Designing a nanobody against an ArsR family regulator

How does a protein grip a surface where acidic side chains lie among nonpolar ones? Carboxylates are costly to pull out of water unless they find polar partners, while hydrocarbon groups call for a close fit. This is the problem posed by two helices and their connecting loop on the target, a DNA-binding transcriptional regulator of the ArsR family from Actinomycetes.

The target sequence is: MHVFEVLGDPVRRRILELLADGEQTSGDLTAVIRGEFGISQPAVSQHLRVLRENGFARVHPEGARRLYAVDEQGLREVDEWLEGFRRHAKWQPRTP

The binder is a nanobody (VHH), which starts as: QVQLQESGGGLVQPGSSLRLSCAASGFIFRMYTMAWVRQAPGKGPEWVSSISGRSRYKWYATSVKGRFSISRDNPSKTLYLQMNSLRPEDSAVYYCARVSSISYPWVTDYRGQGTQVTVSS

Backbone model:
């Protein structure tokens, strides 16, 4: 899935915002996202899976809990795409 | 339901210090960025400071940077604002608020009733 398709979903963007300050349990993320968006627990789990599979989130066990964190691989791909685009835009102004 | 209750305001002289507290309930406090917003008579709301859920990031308006310090205690679900070197222009009702997005630490969705701070010579 293209990085901008992953980030095009407001639920996935919100999940990443909740993770920006550090690791969170899957239970806490699910509770907050269900409350804010009114979606089901399986729907939240599917968003988390998309984030993991596309390099935006990682999960590791801590005792009986699963902790999610931001994976910078996906963010680095966005940065690289933007940097390449900005270099070419400077050399070739918009043409009709 | 989301409830925010501010306390610790009062009438003080210029140069004094005050510590405001905000008790939070009805949401997972540690998951949310929190903010202080103030409103003086005849003025619109002014963002003062924000703190991320785990206190990793703190933001301050330029008018208070170096004088005010934001903190939180997640186990007690309490937000704090330490206000030092108070000036008459700091006089306002201070509101505790929950931030709706960390990308915009001044956009809030809930706030309390406020606590009055008056700095008068």
């Amino acid at each position: 899935m293209h990085v901008f398709e992953v980030l095009g979903d407001p639920v996935r963007r919100r999940i990443l915002e909740l993770l920006a300050d550090g690791e969170q349990t899957s239970g806490d993320l699910t509770a907050v996202i269900r409350g804010e968006f009114g979606i089901s627990q399986p729907a939240v789990s599917q968003h988390l899976r998309v984030l993991r599979e596309n390099g935006f989130a990682r999960v590791h066990p801590e005792g009986a809990r699963r902790l999610y964190a931001v994976d910078e691989q996906g963010l680095r791909e966005v940065d690289e795409w933007l940097e390449g685009f900005r270099r070419h835009a400077k050399w070739q102004p918009r043409t009709p | 339901q989301v409830q925010l209750q501010e306390s610790g305001g009062g009438l003080v002289q210029p140069g004094s210090s005050l510590r405001l507290s905000c008790a939070a309930s009805g949401f997972i406090f540690r998951m949310y960025t929190m903010a202080w917003v103030r409103q003086a008579p005849g003025k619109g709301p002014e963002w003062v400071s924000s703190i991320s859920g785990r206190s990793r990031y703190k933001w301050y308006a330029t008018s208070v940077k170096g004088r005010f310090s934001i903190s939180r205690d997640n186990p007690s679900k309490t937000l704090y604002l330490q206000m030092n070197s108070l000036r008459p222009e700091d006089s306002a009702v201070y509101y505790c608020a929950r931030v709706s997005s960390i990308s915009y630490p001044w956009v809030t969705d809930y706030r309390g009733q406020g606590t009055q701070v008056t700095v008068s010579s």

All structures and binding outcomes here come from a structure prediction model, and none has been measured. Residues are numbered sequentially along each chain, with no antibody scheme, and CDR1, CDR2 and CDR3 are the nanobody's binding loops. Each step changes the baseline, meaning the best binder so far, and is judged against it.

1. What happens when S100G and S101T are made together in CDR3? Predicted affinity stays about the same, and neither change is kept. Ser100 only grazes the target's Arg14, whereas Gly100 forms a backbone hydrogen bond to it. Thr101 retains a hydroxyl and, like serine, hydrogen bonds to the target's Glu17. The added bond brings the pair no net benefit.

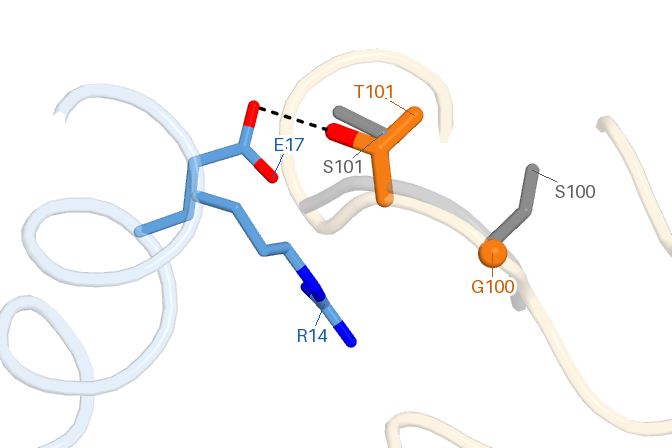
S100G and S101T near the target's Arg14 and Glu17, with old side chains in gray, new ones in orange and target residues in blue. Here and below, any dashes link polar atoms that lie close in one sampled model; only those that persist from model to model count as bonds in the text.

2. How does the binder respond to Y32W in CDR1? The modelled interaction gets much weaker, so tyrosine stays. Tyr32 rests against the target's Val32 and hydrogen bonds to its Glu36. The variant cannot be placed reliably, leaving its contacts unknown, but the larger indole may be unable to match tyrosine's fit and bonding geometry at once.

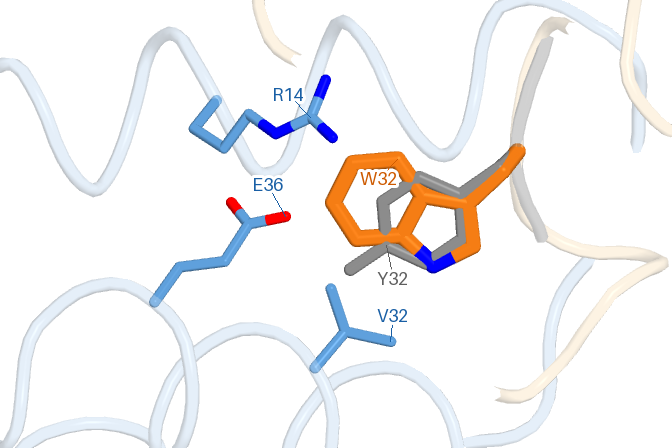
Y32W laid onto the baseline's pose, beside the target's Arg14, Val32 and Glu36.

3. What does M31Q, which puts an amide into CDR1, do? It is expected to reduce affinity sharply and is dropped. Met31 nestles among the target's Leu18, Gln24, Asp28, Leu29 and Val32, while the variant has no dependable binding position. Glutamine has a similar length, but its polar end probably suits the leucines and valine poorly.

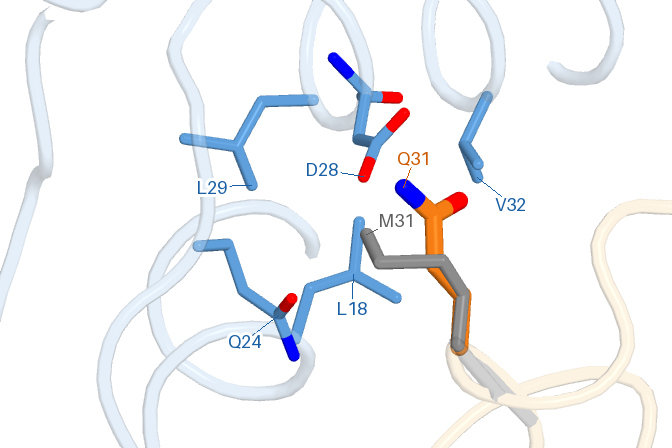
M31Q laid onto the baseline's pose, among the target's Leu18, Gln24, Asp28, Leu29 and Val32.

4. What if the same position stays nonpolar, with M31L? The modelled interaction gets weaker, though less severely than with glutamine, and Met31 is retained. It is unclear whether leucine reaches methionine's partners around the target's Leu18, Leu29 and Val32, because its placement is uncertain. Hydrophobicity seems to help, but a shorter, branched chain may lack the necessary shape.

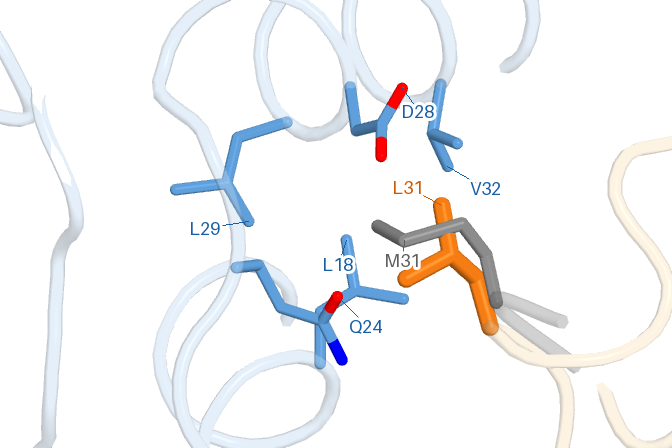
M31L with the target's Leu18, Gln24, Asp28, Leu29 and Val32.

5. What follows from adding a side chain in CDR2 with G53V? A large reduction in affinity is expected, and the baseline stands. Gly53 hydrogen bonds through its backbone to the target's Asp21, and no trustworthy arrangement emerges with valine. A branched side chain could crowd this close approach or disfavor a backbone shape that glycine adopts easily.

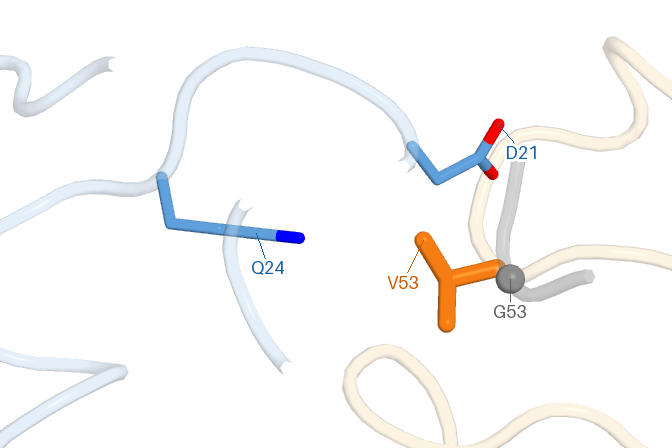
G53V beside the target's Asp21 and Gln24.

6. How do R54L and Y57R, both in CDR2, fare together? The modelled interaction is essentially unchanged, so neither is adopted. Leu54 keeps arginine's backbone bond to the target's Asp21 and its packing against Asp21 and Gly22, but loses the hydrogen bond to the target's Glu23 backbone. Tyr57 skims the target's Ala20 and Asp21, and Arg57 only the latter. Gly53 also loses its bond to Asp21. New contacts may compensate: the binder's Ile28 meets the target's Asp28, while its Arg30 and Arg56 hydrogen bond to the target's Gln24 and Asp21 backbone, respectively.

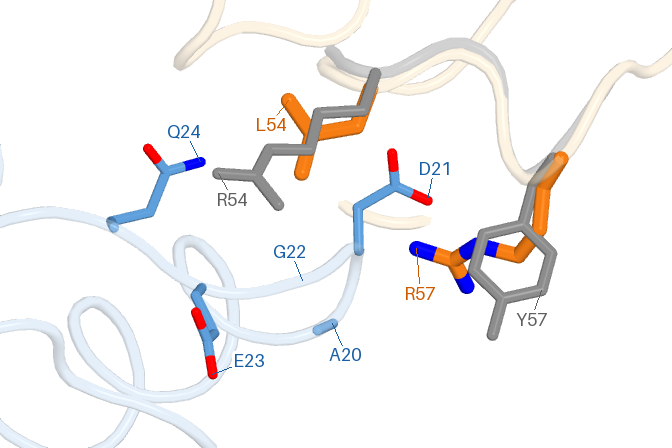
R54L and Y57R along the target's stretch from Ala20 to Gln24.

7. What is the effect of an aromatic ring in CDR2, through G53Y? The modelled interaction becomes far weaker, and glycine remains. Its backbone bond to the target's Asp21 cannot be assessed in the variant, whose position is unresolved. Since valine and tyrosine fare alike despite their different shapes, this spot probably needs glycine's small size or backbone freedom.

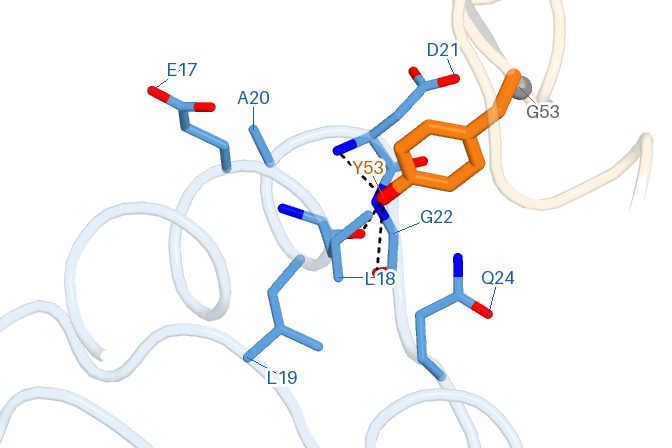
G53Y with the target's Glu17 through Gly22, and Gln24.

8. How does a positive charge in CDR1, from M31K, affect the design? It is expected to reduce affinity greatly and is set aside. No reliable complex shows what replaces methionine's packing. Although the target's Asp28 offers an opposite charge, burying an ammonium group beside its Leu18, Leu29 and Val32 plausibly costs more than that attraction repays.

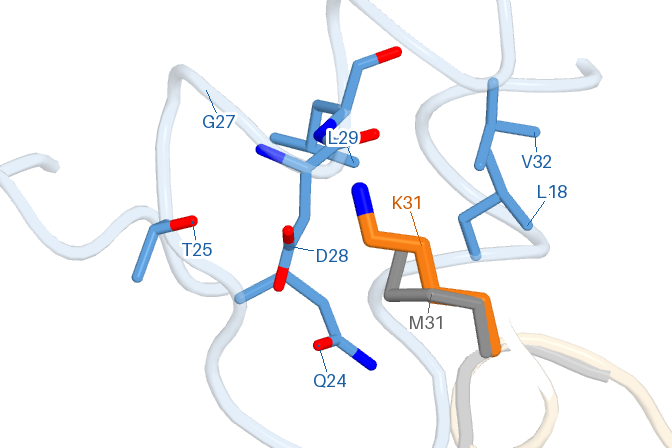
M31K laid onto the baseline's pose, near target residues including Leu18, Asp28, Leu29 and Val32.

9. What about M31F at the same position? Predicted affinity falls steeply, so the baseline is unchanged. The variant finds no well-defined seat on the target. Phenylalanine is nonpolar, but its broad, rigid ring may not fit where the slender methionine lies between the target's Leu18 and Val32.

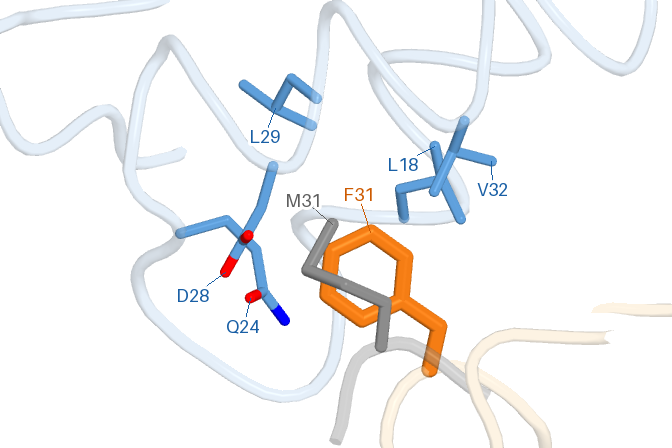
M31F among the target's Leu18, Gln24, Asp28, Leu29 and Val32.

10. What comes of pairing Y32L in CDR1 with I102T in CDR3? The modelled interaction gets much weaker, and both are discarded. In the baseline, Tyr32 engages the target's Val32 and Glu36, and Ile102 leans on its Glu17; the variant's contacts are uncertain. Leucine lacks tyrosine's hydroxyl and threonine offers less nonpolar surface than isoleucine, so either change or both could be responsible.

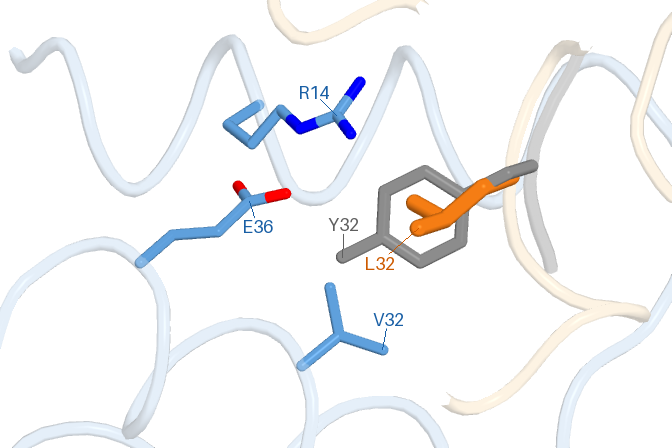
Y32L beside the target's Arg14, Val32 and Glu36.

11. What happens when arginine gives way to lysine, with R30K in CDR1 and R54K in CDR2? The pair is expected to enhance affinity, and both changes enter the baseline. Lys30 preserves the salt bridge to the target's Asp28. Lys54 keeps the backbone bond and packing with the target's Asp21 and the bond to its Glu23 backbone, but no longer lies against its Gly22. The binder's Arg56 now touches Asp21 too. Positive charge suits this acidic stretch, but such similar contacts do not clearly explain the gain, and neither change can be credited alone.

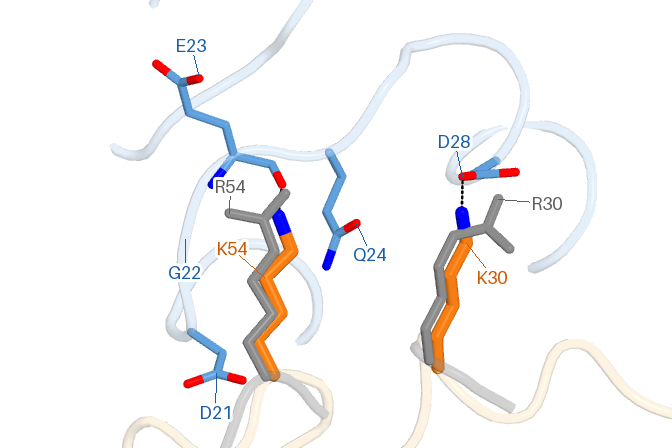
R30K and R54K with the target's Asp21, Gly22, Glu23, Gln24 and Asp28.

12. What does removing a hydroxyl from CDR1 with Y32F do? It makes the modelled interaction far weaker, so Tyr32 is kept. Phenylalanine still touches the target's Val32, but loses both the hydrogen bond and the packing with its Glu36. Because only the hydroxyl differs, that group's bond to the carboxylate is very likely an important anchor.

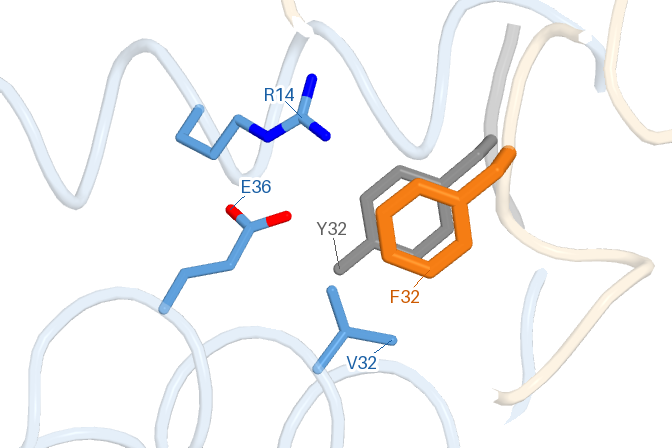
Y32F near the target's Arg14, Val32 and Glu36.

13. How does S100P in CDR3 turn out? The modelled interaction gets much stronger, and Pro100 joins the baseline. Serine merely brushes the target's Arg14 and Glu17, while proline makes a backbone hydrogen bond to Arg14. The binder's Met31, Tyr32 and Ser52 lose packing against the target's Leu29, Val32 and Asp21, respectively. Gly100 also bonds to Arg14 in step 1, alongside S101T, without a gain, so the bond alone is an unlikely explanation. Proline's ring may hold the loop in a shape suited to binding.

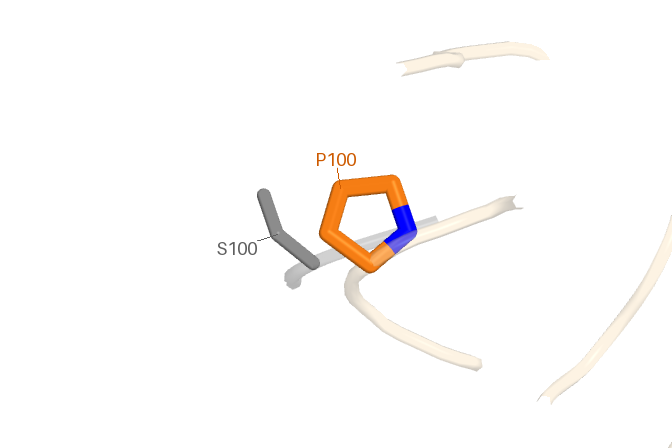
S100P, with no target residue close enough to be drawn.

14. What results from S103F, farther along CDR3? This change is expected to enhance affinity and is carried forward. Ser103 hydrogen bonds to the target's Glu17, whereas Phe103 lies against both that residue and the target's Ala20. The binder's Ile102 shifts its packing from Glu17 to Ala20. Covering alanine's methyl group and glutamate's hydrocarbon stem appears to be worth more than a hydrogen bond for which water can compete.

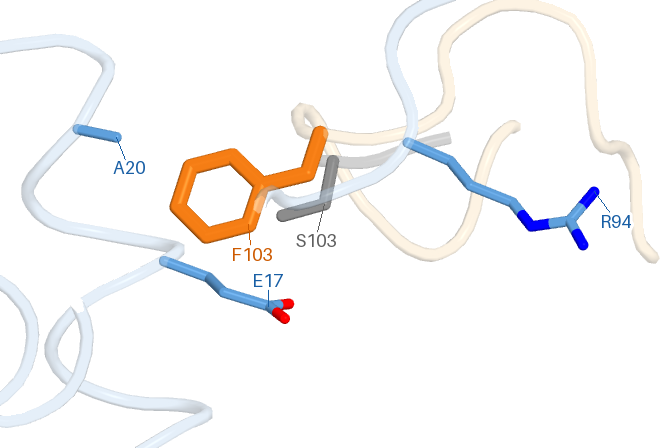
S103F with the target's Glu17, Ala20 and Arg94.

15. What if the neighboring side chain's branch moves, through I102L? Predicted affinity holds about level, and Ile102 stays. Isoleucine contacts the target's Ala20 and Asp21, while leucine contacts its Glu17 and Asp21. The binder's Lys54 also picks up the target's Gly22. The two isomers seem to provide comparable nonpolar cover.

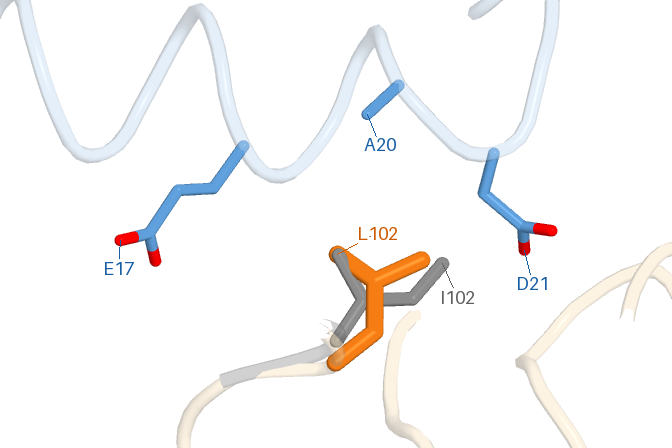
I102L beside the target's Glu17, Ala20 and Asp21.

16. How do M31T and Y32W act together in CDR1? They are expected to reduce affinity greatly, and neither is retained. Met31 now touches the target's Gln24, Asp28 and Val32, of which the shorter threonine reaches only Val32. Trp32 maintains a hydrogen bond to the target's Glu36 and adds packing there. Lost reach at position 31 may contribute, but Y32W alone is harmful in step 2, so a bond to Glu36 need not make tryptophan equivalent to tyrosine.

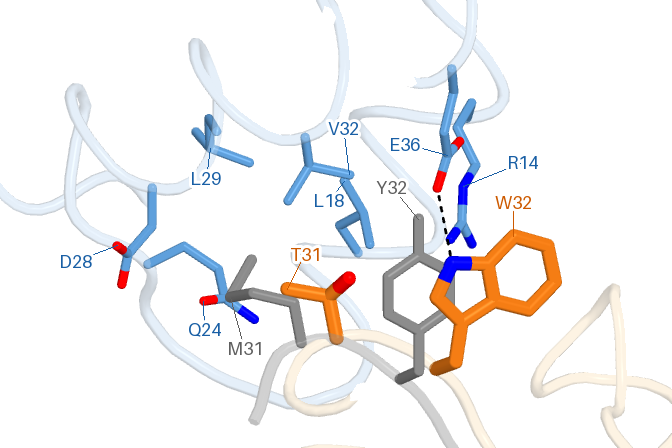
M31T and Y32W near target residues including Gln24, Asp28, Val32 and Glu36.

17. What does a proline in CDR1, from I28P, bring? The modelled interaction is about as strong as before, so the baseline keeps Ile28. Both side chains sit against the target's Ala31 and Val32, although in the variant the binder's Ile102 loses touch with the target's Ala20. Either hydrocarbon shape apparently serves this nonpolar patch.

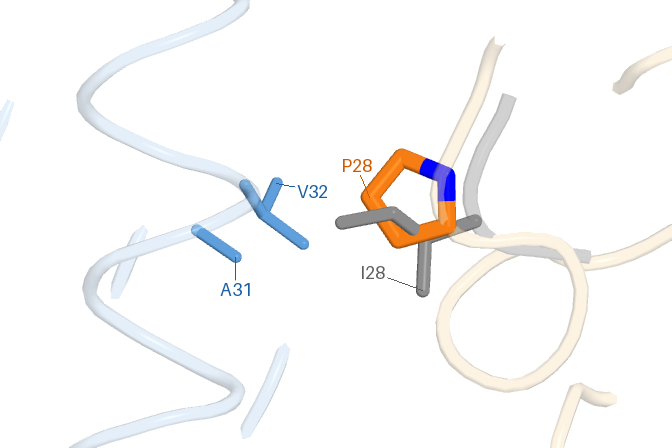
I28P next to the target's Ala31 and Val32.

18. What happens when F103G removes a side chain from CDR3? The modelled interaction weakens sharply, and Phe103 remains. The ring's packing against the target's Glu17 and Ala20 disappears, with glycine making no lasting contact, and the binder's Ile102 also parts from Ala20. Together with step 14, this suggests that the ring both covers the helix and helps position its neighbor.

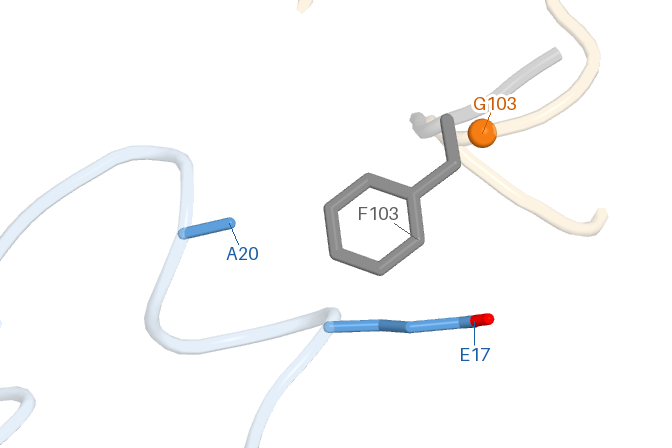
F103G beside the target's Glu17 and Ala20.

19. How does M31Q behave on the present baseline? Again a large reduction in affinity is expected, and methionine stays. Gln31 hydrogen bonds to the target's Gln24 and still touches its Val32, but gives up methionine's packing against the target's Gln24 and Asp28. The binder's Ile102 loses the target's Ala20 as well. The new bond probably cannot repay the lost packing and the cost of taking an amide out of water.

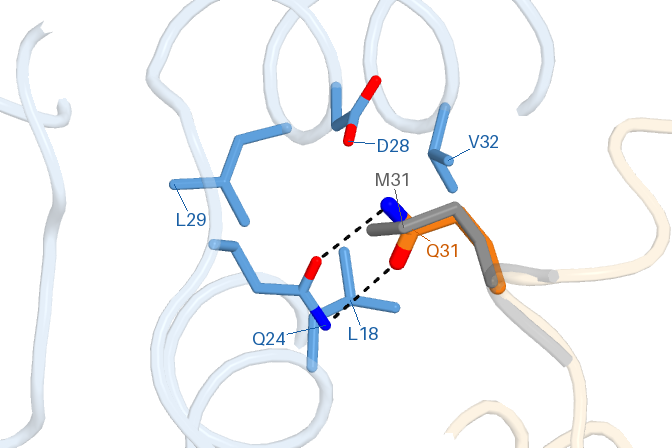
M31Q among the target's Leu18, Gln24, Asp28, Leu29 and Val32.

The best design overall is the one from step 14, carrying R30K, R54K, S100P and S103F. Its interface is predicted with confidence, and its modelled interaction is much stronger than that of the starting design.

Its sequence is: QVQLQESGGGLVQPGSSLRLSCAASGFIFKMYTMAWVRQAPGKGPEWVSSISGKSRYKWYATSVKGRFSISRDNPSKTLYLQMNSLRPEDSAVYYCARVPSIFYPWVTDYRGQGTQVTVSS

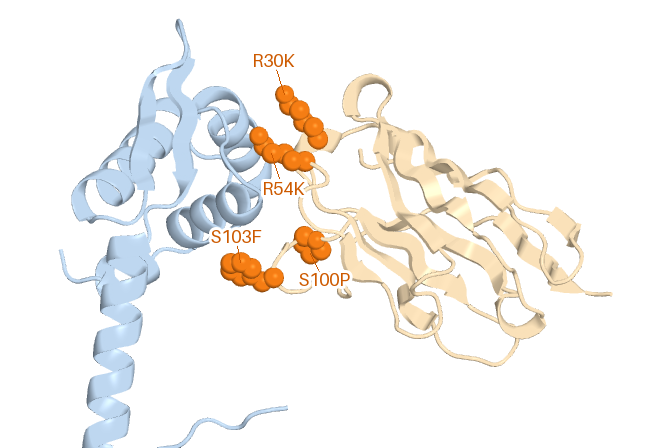
The whole final complex, with the target in pale blue, the binder in pale orange and side chains that differ from the start as orange spheres.

What, then, does this target want from a binder? The predictions favor polar partners for its carboxylates, combined with closely fitted nonpolar packing. In CDR1, that means a flexible, unbranched Met31 against the target's Gln24, Asp28 and Val32, and the hydroxyl of Tyr32 directed at its Glu36. Lys30 supplies a positive charge for the target's Asp28, while binder position 28 accepts isoleucine or proline.

In CDR2, the predictions favor glycine at position 53, within a run of Ser52, Gly53 and Lys54 that hydrogen bonds to the target's Asp21, with Arg56 alongside. Lysine is preferred at positions 30 and 54, though the evidence covers only the pair. In CDR3, they favor a rigid Pro100 whose backbone bonds to the target's Arg14, and an aromatic Phe103 over its Glu17 and Ala20. Between them, a hydroxyl at 101 partners the same glutamate, and either isoleucine or leucine serves at 102.

The predictions argue against polar, charged, branched or aromatic replacements for Met31, against replacing Tyr32 even with another aromatic residue, against bulk at position 53, and against stripping the ring from position 103. On this surface, an added hydrogen bond is by itself a poor guide to predicted affinity, especially when it comes at the expense of packing.